Client: My target is a universal stress protein from Halobacteria, and my starting design is a 65-residue minibinder. How does it sit?

Target: MYDTILVPIDGSDSMMPVVEDAAALAAERDASVYLLYVLDKRAFLTLADDRLDEVYEELEAQGEAALEAAAEIMAEHGVDAETMLRRGDPANEILSFAGEIDADLISMGTHARFEDNILGSVSRSVVTESDIPVLTTPIEAR

Starting binder: QSDKLDEETLKRLFKTRKKLRKKYPPSEEIALQRALYASDEEFEKALKENYQLFRAFQILERYEQ

Co-folded model of the target and the binder:
Amino acid sequence: MYDTILVPIDGSDSMMPVVEDAAALAAERDASVYLLYVLDKRAFLTLADDRLDEVYEELEAQGEAALEAAAEIMAEHGVDAETMLRRGDPANEILSFAGEIDADLISMGTHARFEDNILGSVSRSVVTESDIPVLTTPIEAR
Amino acid sequence: QSDKLDEETLKRLFKTRKKLRKKYPPSEEIALQRALYASDEEFEKALKENYQLFRAFQILERYEQ
């Protein structure tokens, strides 16, 4: 059913179970995977500031490292995966890239709260606006 | 620095938030500036829901003595 799976990651270690689940699914279905990290440049200050340049550089380096780690997991499962780093609004970039690669499934983590079981803002937007299936995996802090 | 938003990390980031408020005005459009002036509960929620924002505050903490 699924030939091309988009797996957005946020750079946290908490995403590793999401990556593992996507790898297992892709391996079972002989699907290709795209791993996507979106640096959210609109989430921070718009004014030029040397410290913000450093923040963006560190976040980008963290994103690149997370993509590499996730690609290793995919390789361990024999899954053909590509990595992509984008800059922009995370929900918009996820949805746009899904269209560009003709993804069949978006597999992503959510930061659910126990009391409300509320999706995070990015995952909520993707689930609400996606024209294709979205598989969500809760990422519990703690 | 911790990859998790535990109680100790959150306490430090509340202190960092106070320092950053001296440098940055409120904004409803910029997530970092919105979080700076959010309630304590909304600040914690924002950090839990947005890992990049959480990391941004940790990075800024290192630059704010």

Consultant: The binder's fourth helix lies against target F44 and the target helix carrying R51, V55 and E58, while binder Q52 hydrogen-bonds to a target strand. Binder residues 30 to 33 meet the target loop around A43 to L45. All structures here are predicted, and every binding outcome is computed from them rather than measured.

Client: What happens with the binder substitutions Q33E and L53F?

Consultant: This mutant is predicted to bind more weakly. In helix 2, E33 loses the contact glutamine makes with target L45. In helix 4, F53 keeps target F44 and also reaches L119, but binder I30 loses F44. Either substitution could be responsible, and the start remains the current lead.

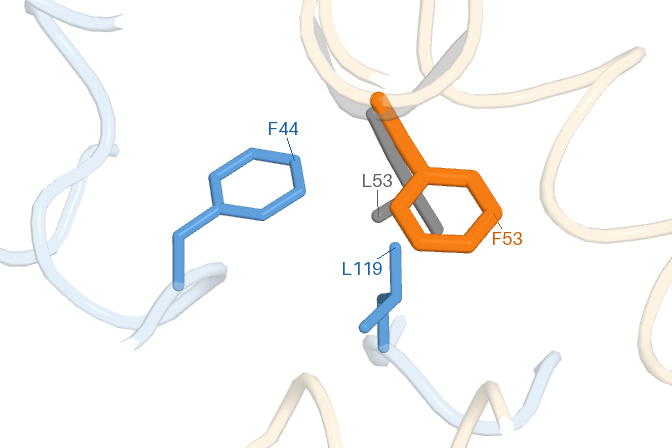
L53F beside target F44 and L119, with the old side chain gray, the new one orange and target residues blue. In every panel, a dashed line is a polar contact in that particular model; the text counts only contacts that most of the models share.

Client: And L32F with K48I?

Consultant: The modelled interaction gets stronger, making this the current lead. In helix 2, F32 keeps the backbone hydrogen bond to target A43 and the contact with F44, and adds L47. In helix 3, K48 only grazes target H111, whereas I48 hydrogen-bonds to it through the backbone and rests against target F114. Both substitutions plausibly bury more nonpolar surface, though their shares cannot be separated.

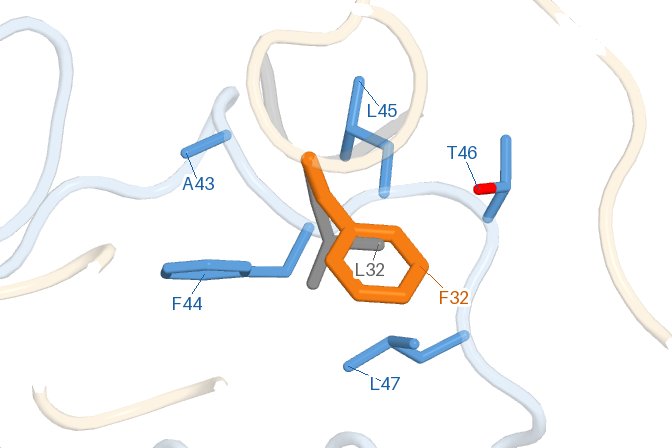
L32F beside the target loop from A43 to L47.

Client: What do K45L and Q52F do to that lead?

Consultant: The mutant is expected to be a much weaker binder. In the lead, K45 in helix 3 touches target F114, and Q52 hydrogen-bonds to target Y37 and the backbone of V38 and D40. The mutant cannot be placed reliably, so its contacts are unknown. Phenylalanine cannot supply those side-chain hydrogen bonds, which may explain the loss.

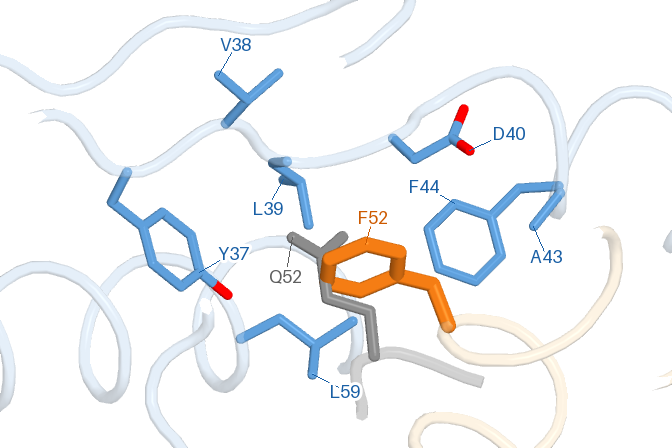
Q52F with target Y37, V38, L39 and D40.

Client: How about D3P and L53V?

Consultant: This pair is predicted to bind worse. Near the binder's N-terminus, D3 hydrogen-bonds to the backbone of target D13 despite their like charges, while proline makes no lasting contact. The shorter V53 only brushes target A43 and F44, where leucine sits against F44. Either loss could matter, and neither substitution is kept.

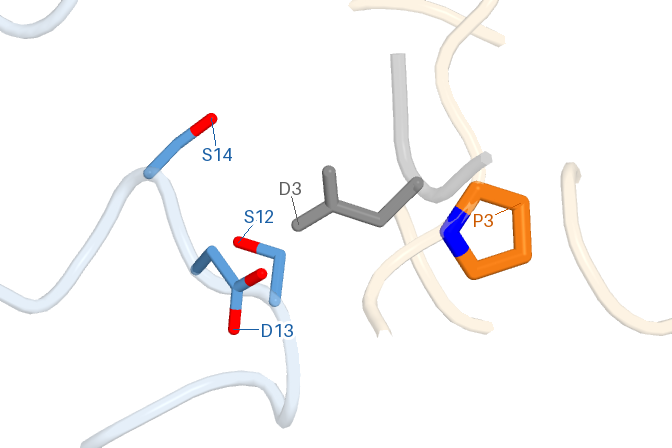
D3P near target S12, D13 and S14.

Client: What about D3E together with K45D?

Consultant: The modelled interaction gets far weaker. E3 gives up target D13 and scarcely reaches R42, while D45 trades contact with target F114 for a salt bridge to R113. The binder shifts, and its Y24, I30 and A31 lose contacts with the target loop. The new charge pair apparently cannot make up for that rearrangement.

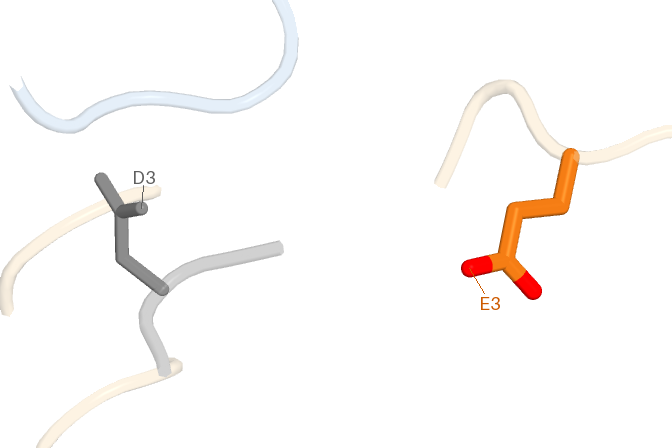
D3E, with the old binder laid onto the new pose.

Client: How do R55A and R62I fare?

Consultant: They give a mutant predicted to bind much more weakly, with no dependable placement. In the lead's helix 4, R55 lies against target L59 and hydrogen-bonds to Q62, while binder R62 forms a salt bridge with target E58. Neither replacement can make those polar interactions, a likely cost.

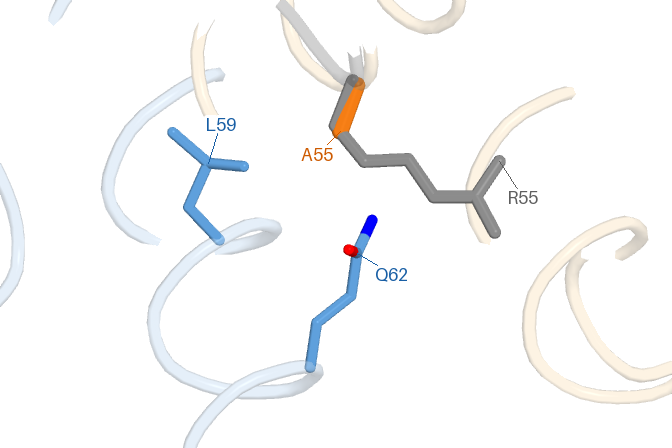
R55A beside target L59 and Q62.

Client: And L53H with R55Q?

Consultant: This mutant is predicted to bind far worse. H53 still touches target F44 and adds A43, and Q55 retains target L59 and the hydrogen bond to Q62, so the local contacts explain little. Elsewhere, binder F32 loses target L47 and binder Q33 loses target T46, suggesting a disturbed fit along the loop.

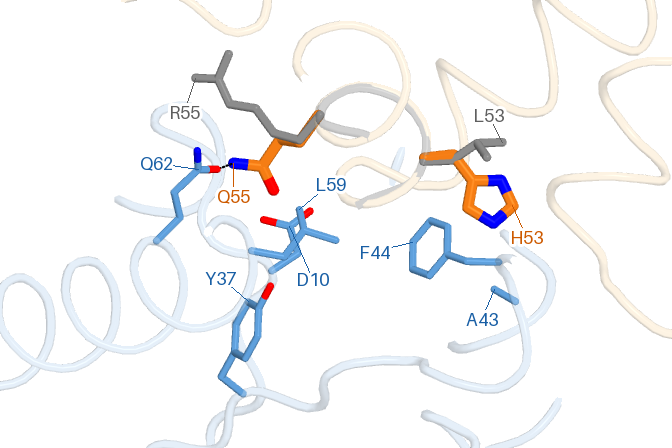
R55Q and L53H with target A43, F44, L59 and Q62.

Client: What comes of Y24V and Q33T?

Consultant: A much weaker binder is expected. Y24, in the loop after helix 1, rests on target L47, whereas valine merely skims target R51. T33 keeps the hydrogen bond to target T46 but loses the packing against it. The shorter side chains may cover this loop less well, despite new contacts with target R142 elsewhere.

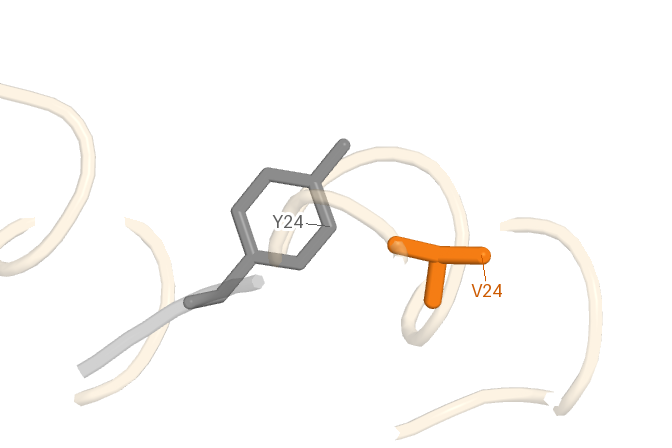
Y24V, with the old binder superimposed on the new pose.

Client: Suppose the substitutions are I30Y and F32Q?

Consultant: The modelled interaction becomes much weaker, and no trustworthy arrangement emerges. In the lead, loop residue I30 touches target L45, and F32 lies against target F44 and L47. Polar glutamine probably suits that greasy patch poorly, and tyrosine may be too bulky at position 30, but neither effect is isolated.

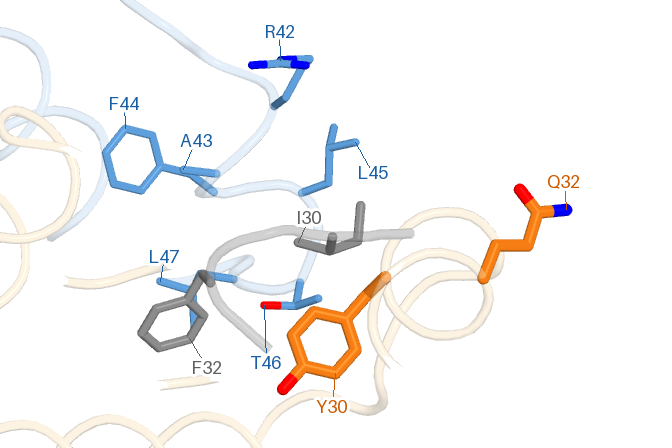
I30Y and F32Q along target R42 to L47.

Client: What is the result of E44D and L60K?

Consultant: The mutant is predicted to bind far more weakly, and its position on the target is uncertain. E44 in helix 3 has no stable target contact to lose, but L60 in helix 4 nestles among target L47, R51 and V55. That makes L60K the likelier cause, since it would put a positive charge in a largely nonpolar site beside an arginine.

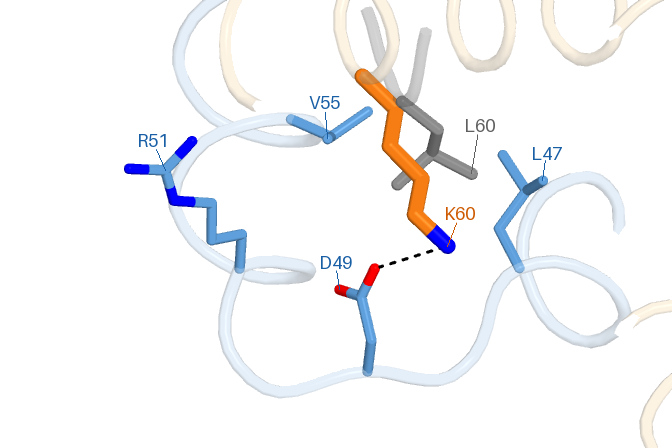
L60K among target L47, R51 and V55.

Client: And Q33N with Y63L?

Consultant: This mutant is predicted to bind more tightly and becomes the current lead, retaining F32 and I48. N33 preserves both the hydrogen bond and the packing with target T46. In helix 4, L63 still touches target R51 and E54, though tyrosine's hydrogen bond to E54 is gone. Those contacts alone do not explain the gain. Binder Y24 adds target T46 and binder I30 adds target A43, so a closer fit along the loop may contribute.

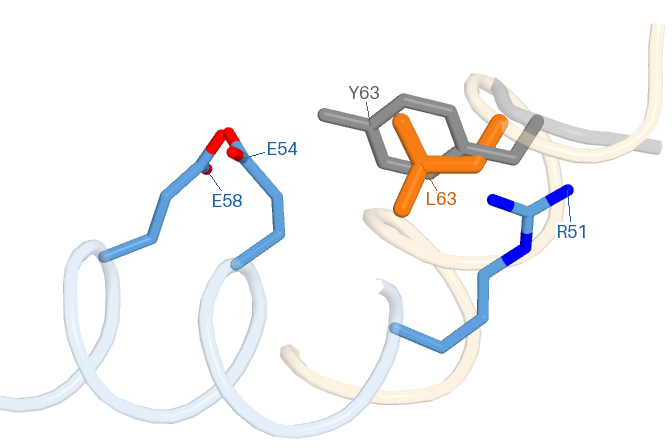
Y63L beside target R51, E54 and E58.

Client: How do Y24I and I48R compare with this lead?

Consultant: The mutant is predicted to bind much worse. I24 keeps target L47 but loses T46. R48 retains the backbone hydrogen bond to target H111, yet loses isoleucine's packing against R113 and F114. A positive side chain may be unwelcome near target R113, although the smaller residue at 24 could also contribute.

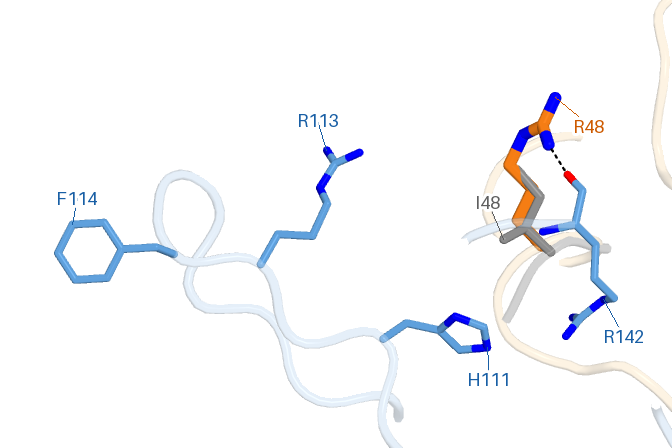
I48R with target H111, R113 and F114.

Client: What about A56K and L60K?

Consultant: The modelled interaction gets far weaker, with no reliable binding position. In the lead's helix 4, A56 sits against target F44 and L60 against target L47, R51 and V55. Long, charged side chains probably fit this face badly. Both mutants containing L60K fare alike, though it never appears alone.

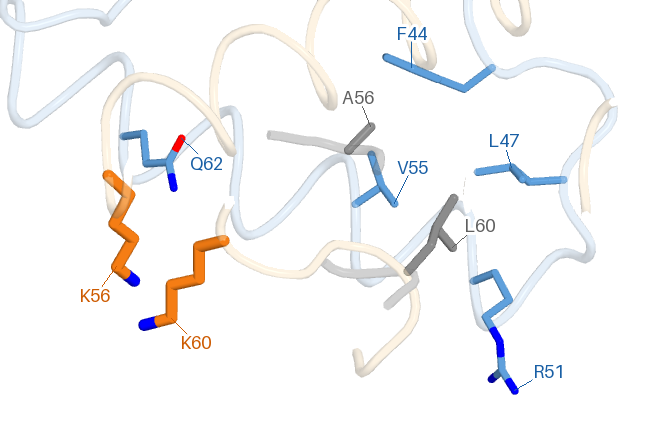
L60K and A56K laid onto the earlier design's pose, near target F44, L47, R51 and V55.

Client: What follows from I30S and N33Q?

Consultant: This is expected to be a weaker binder. I30 touches target A43, L45 and T46, whereas serine touches only F44. Restoring glutamine at 33 keeps the hydrogen bond and packing with target T46. Lost nonpolar coverage at 30 is a plausible cause, but the reversal at 33 may matter too.

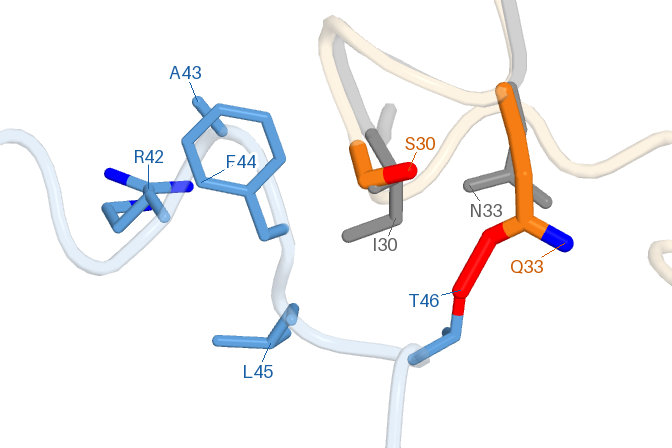
I30S and N33Q beside target A43, F44, L45 and T46.

Client: And E29S plus A31N?

Consultant: The pair is predicted to bind much more weakly. Loop residue E29 forms a salt bridge with target R42, which serine hardly reaches. In helix 2, N31 touches target A43 as alanine does, but binder I30 loses A43 and binder N33 loses its hydrogen bond to target T46. The missing charge and added bulk may both unsettle this segment.

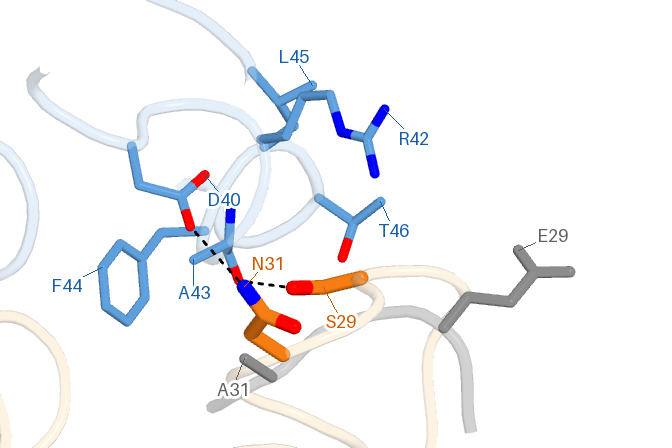
A31N and E29S near target R42, A43 and T46.

Client: How does I48V with E64F turn out?

Consultant: The modelled interaction gets weaker. V48 keeps target R113 but loses F114, and its backbone hydrogen bond moves from target H111 to R142. At the end of helix 4, F64 touches target R51 without glutamate's salt bridge. Reduced packing, the lost charge pair or both could account for it.

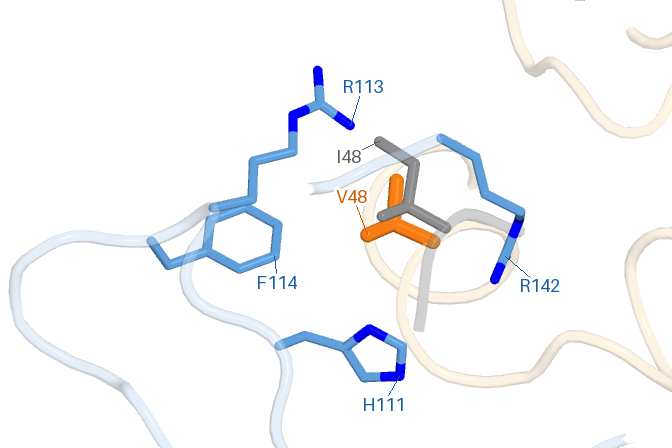
I48V with target H111, R113, F114 and R142.

Client: What about I59V and L63M?

Consultant: Predicted binding is about the same, so the current lead stays. In helix 4, V59 keeps target V55 and E58 and adds E54, while M63 touches target R51 and E54 as leucine does. Binder R62 loses its salt bridge to target E58 without a clear net cost, suggesting that this pair is dispensable here.

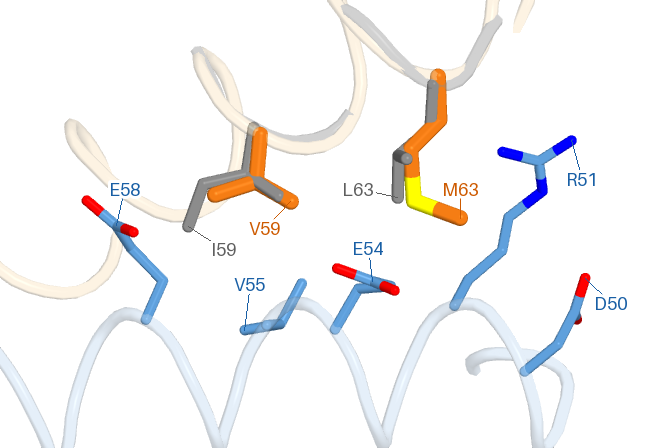
I59V and L63M beside target R51, E54, V55 and E58.

Client: Which design is best overall?

Consultant: The one carrying L32F, Q33N, K48I and Y63L. It is predicted to bind far more tightly than the start, and its interface is modelled with confidence.

Final binder: QSDKLDEETLKRLFKTRKKLRKKYPPSEEIAFNRALYASDEEFEKALIENYQLFRAFQILERLEQ

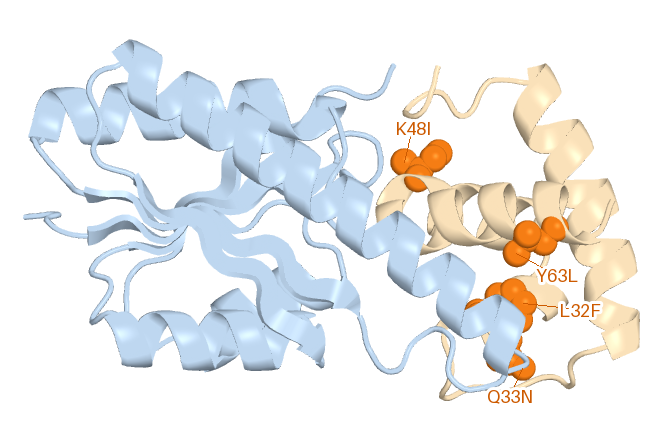
The final complex, with the target pale blue, the binder pale orange and side chains that differ from the start as orange spheres.

Client: So what does this target want from a binder?

Consultant: The predictions favor nonpolar coverage of the target loop from A43 to L47, although paired substitutions make each position's preference an inference. On the binder, that means aromatics at 24 and 32, isoleucine at 30, leucine at 53 and 60, and small residues at 31 and 56. Isoleucine at 48 covers a second patch at target R113 and F114, while binder positions 59 and 63 tolerate modest nonpolar swaps.

Around that packing, the predictions favor matched polar partners: binder Q52 with the target strand from Y37 to D40, N33 with target T46, R55 with target Q62, and glutamates at 29 and 64 with target R42 and R51. They disfavor lysine on the packed face of helix 4, positive charge at 48, polar replacements at 30, 32 or 53, and trading Q52's hydrogen bonds for an aromatic ring.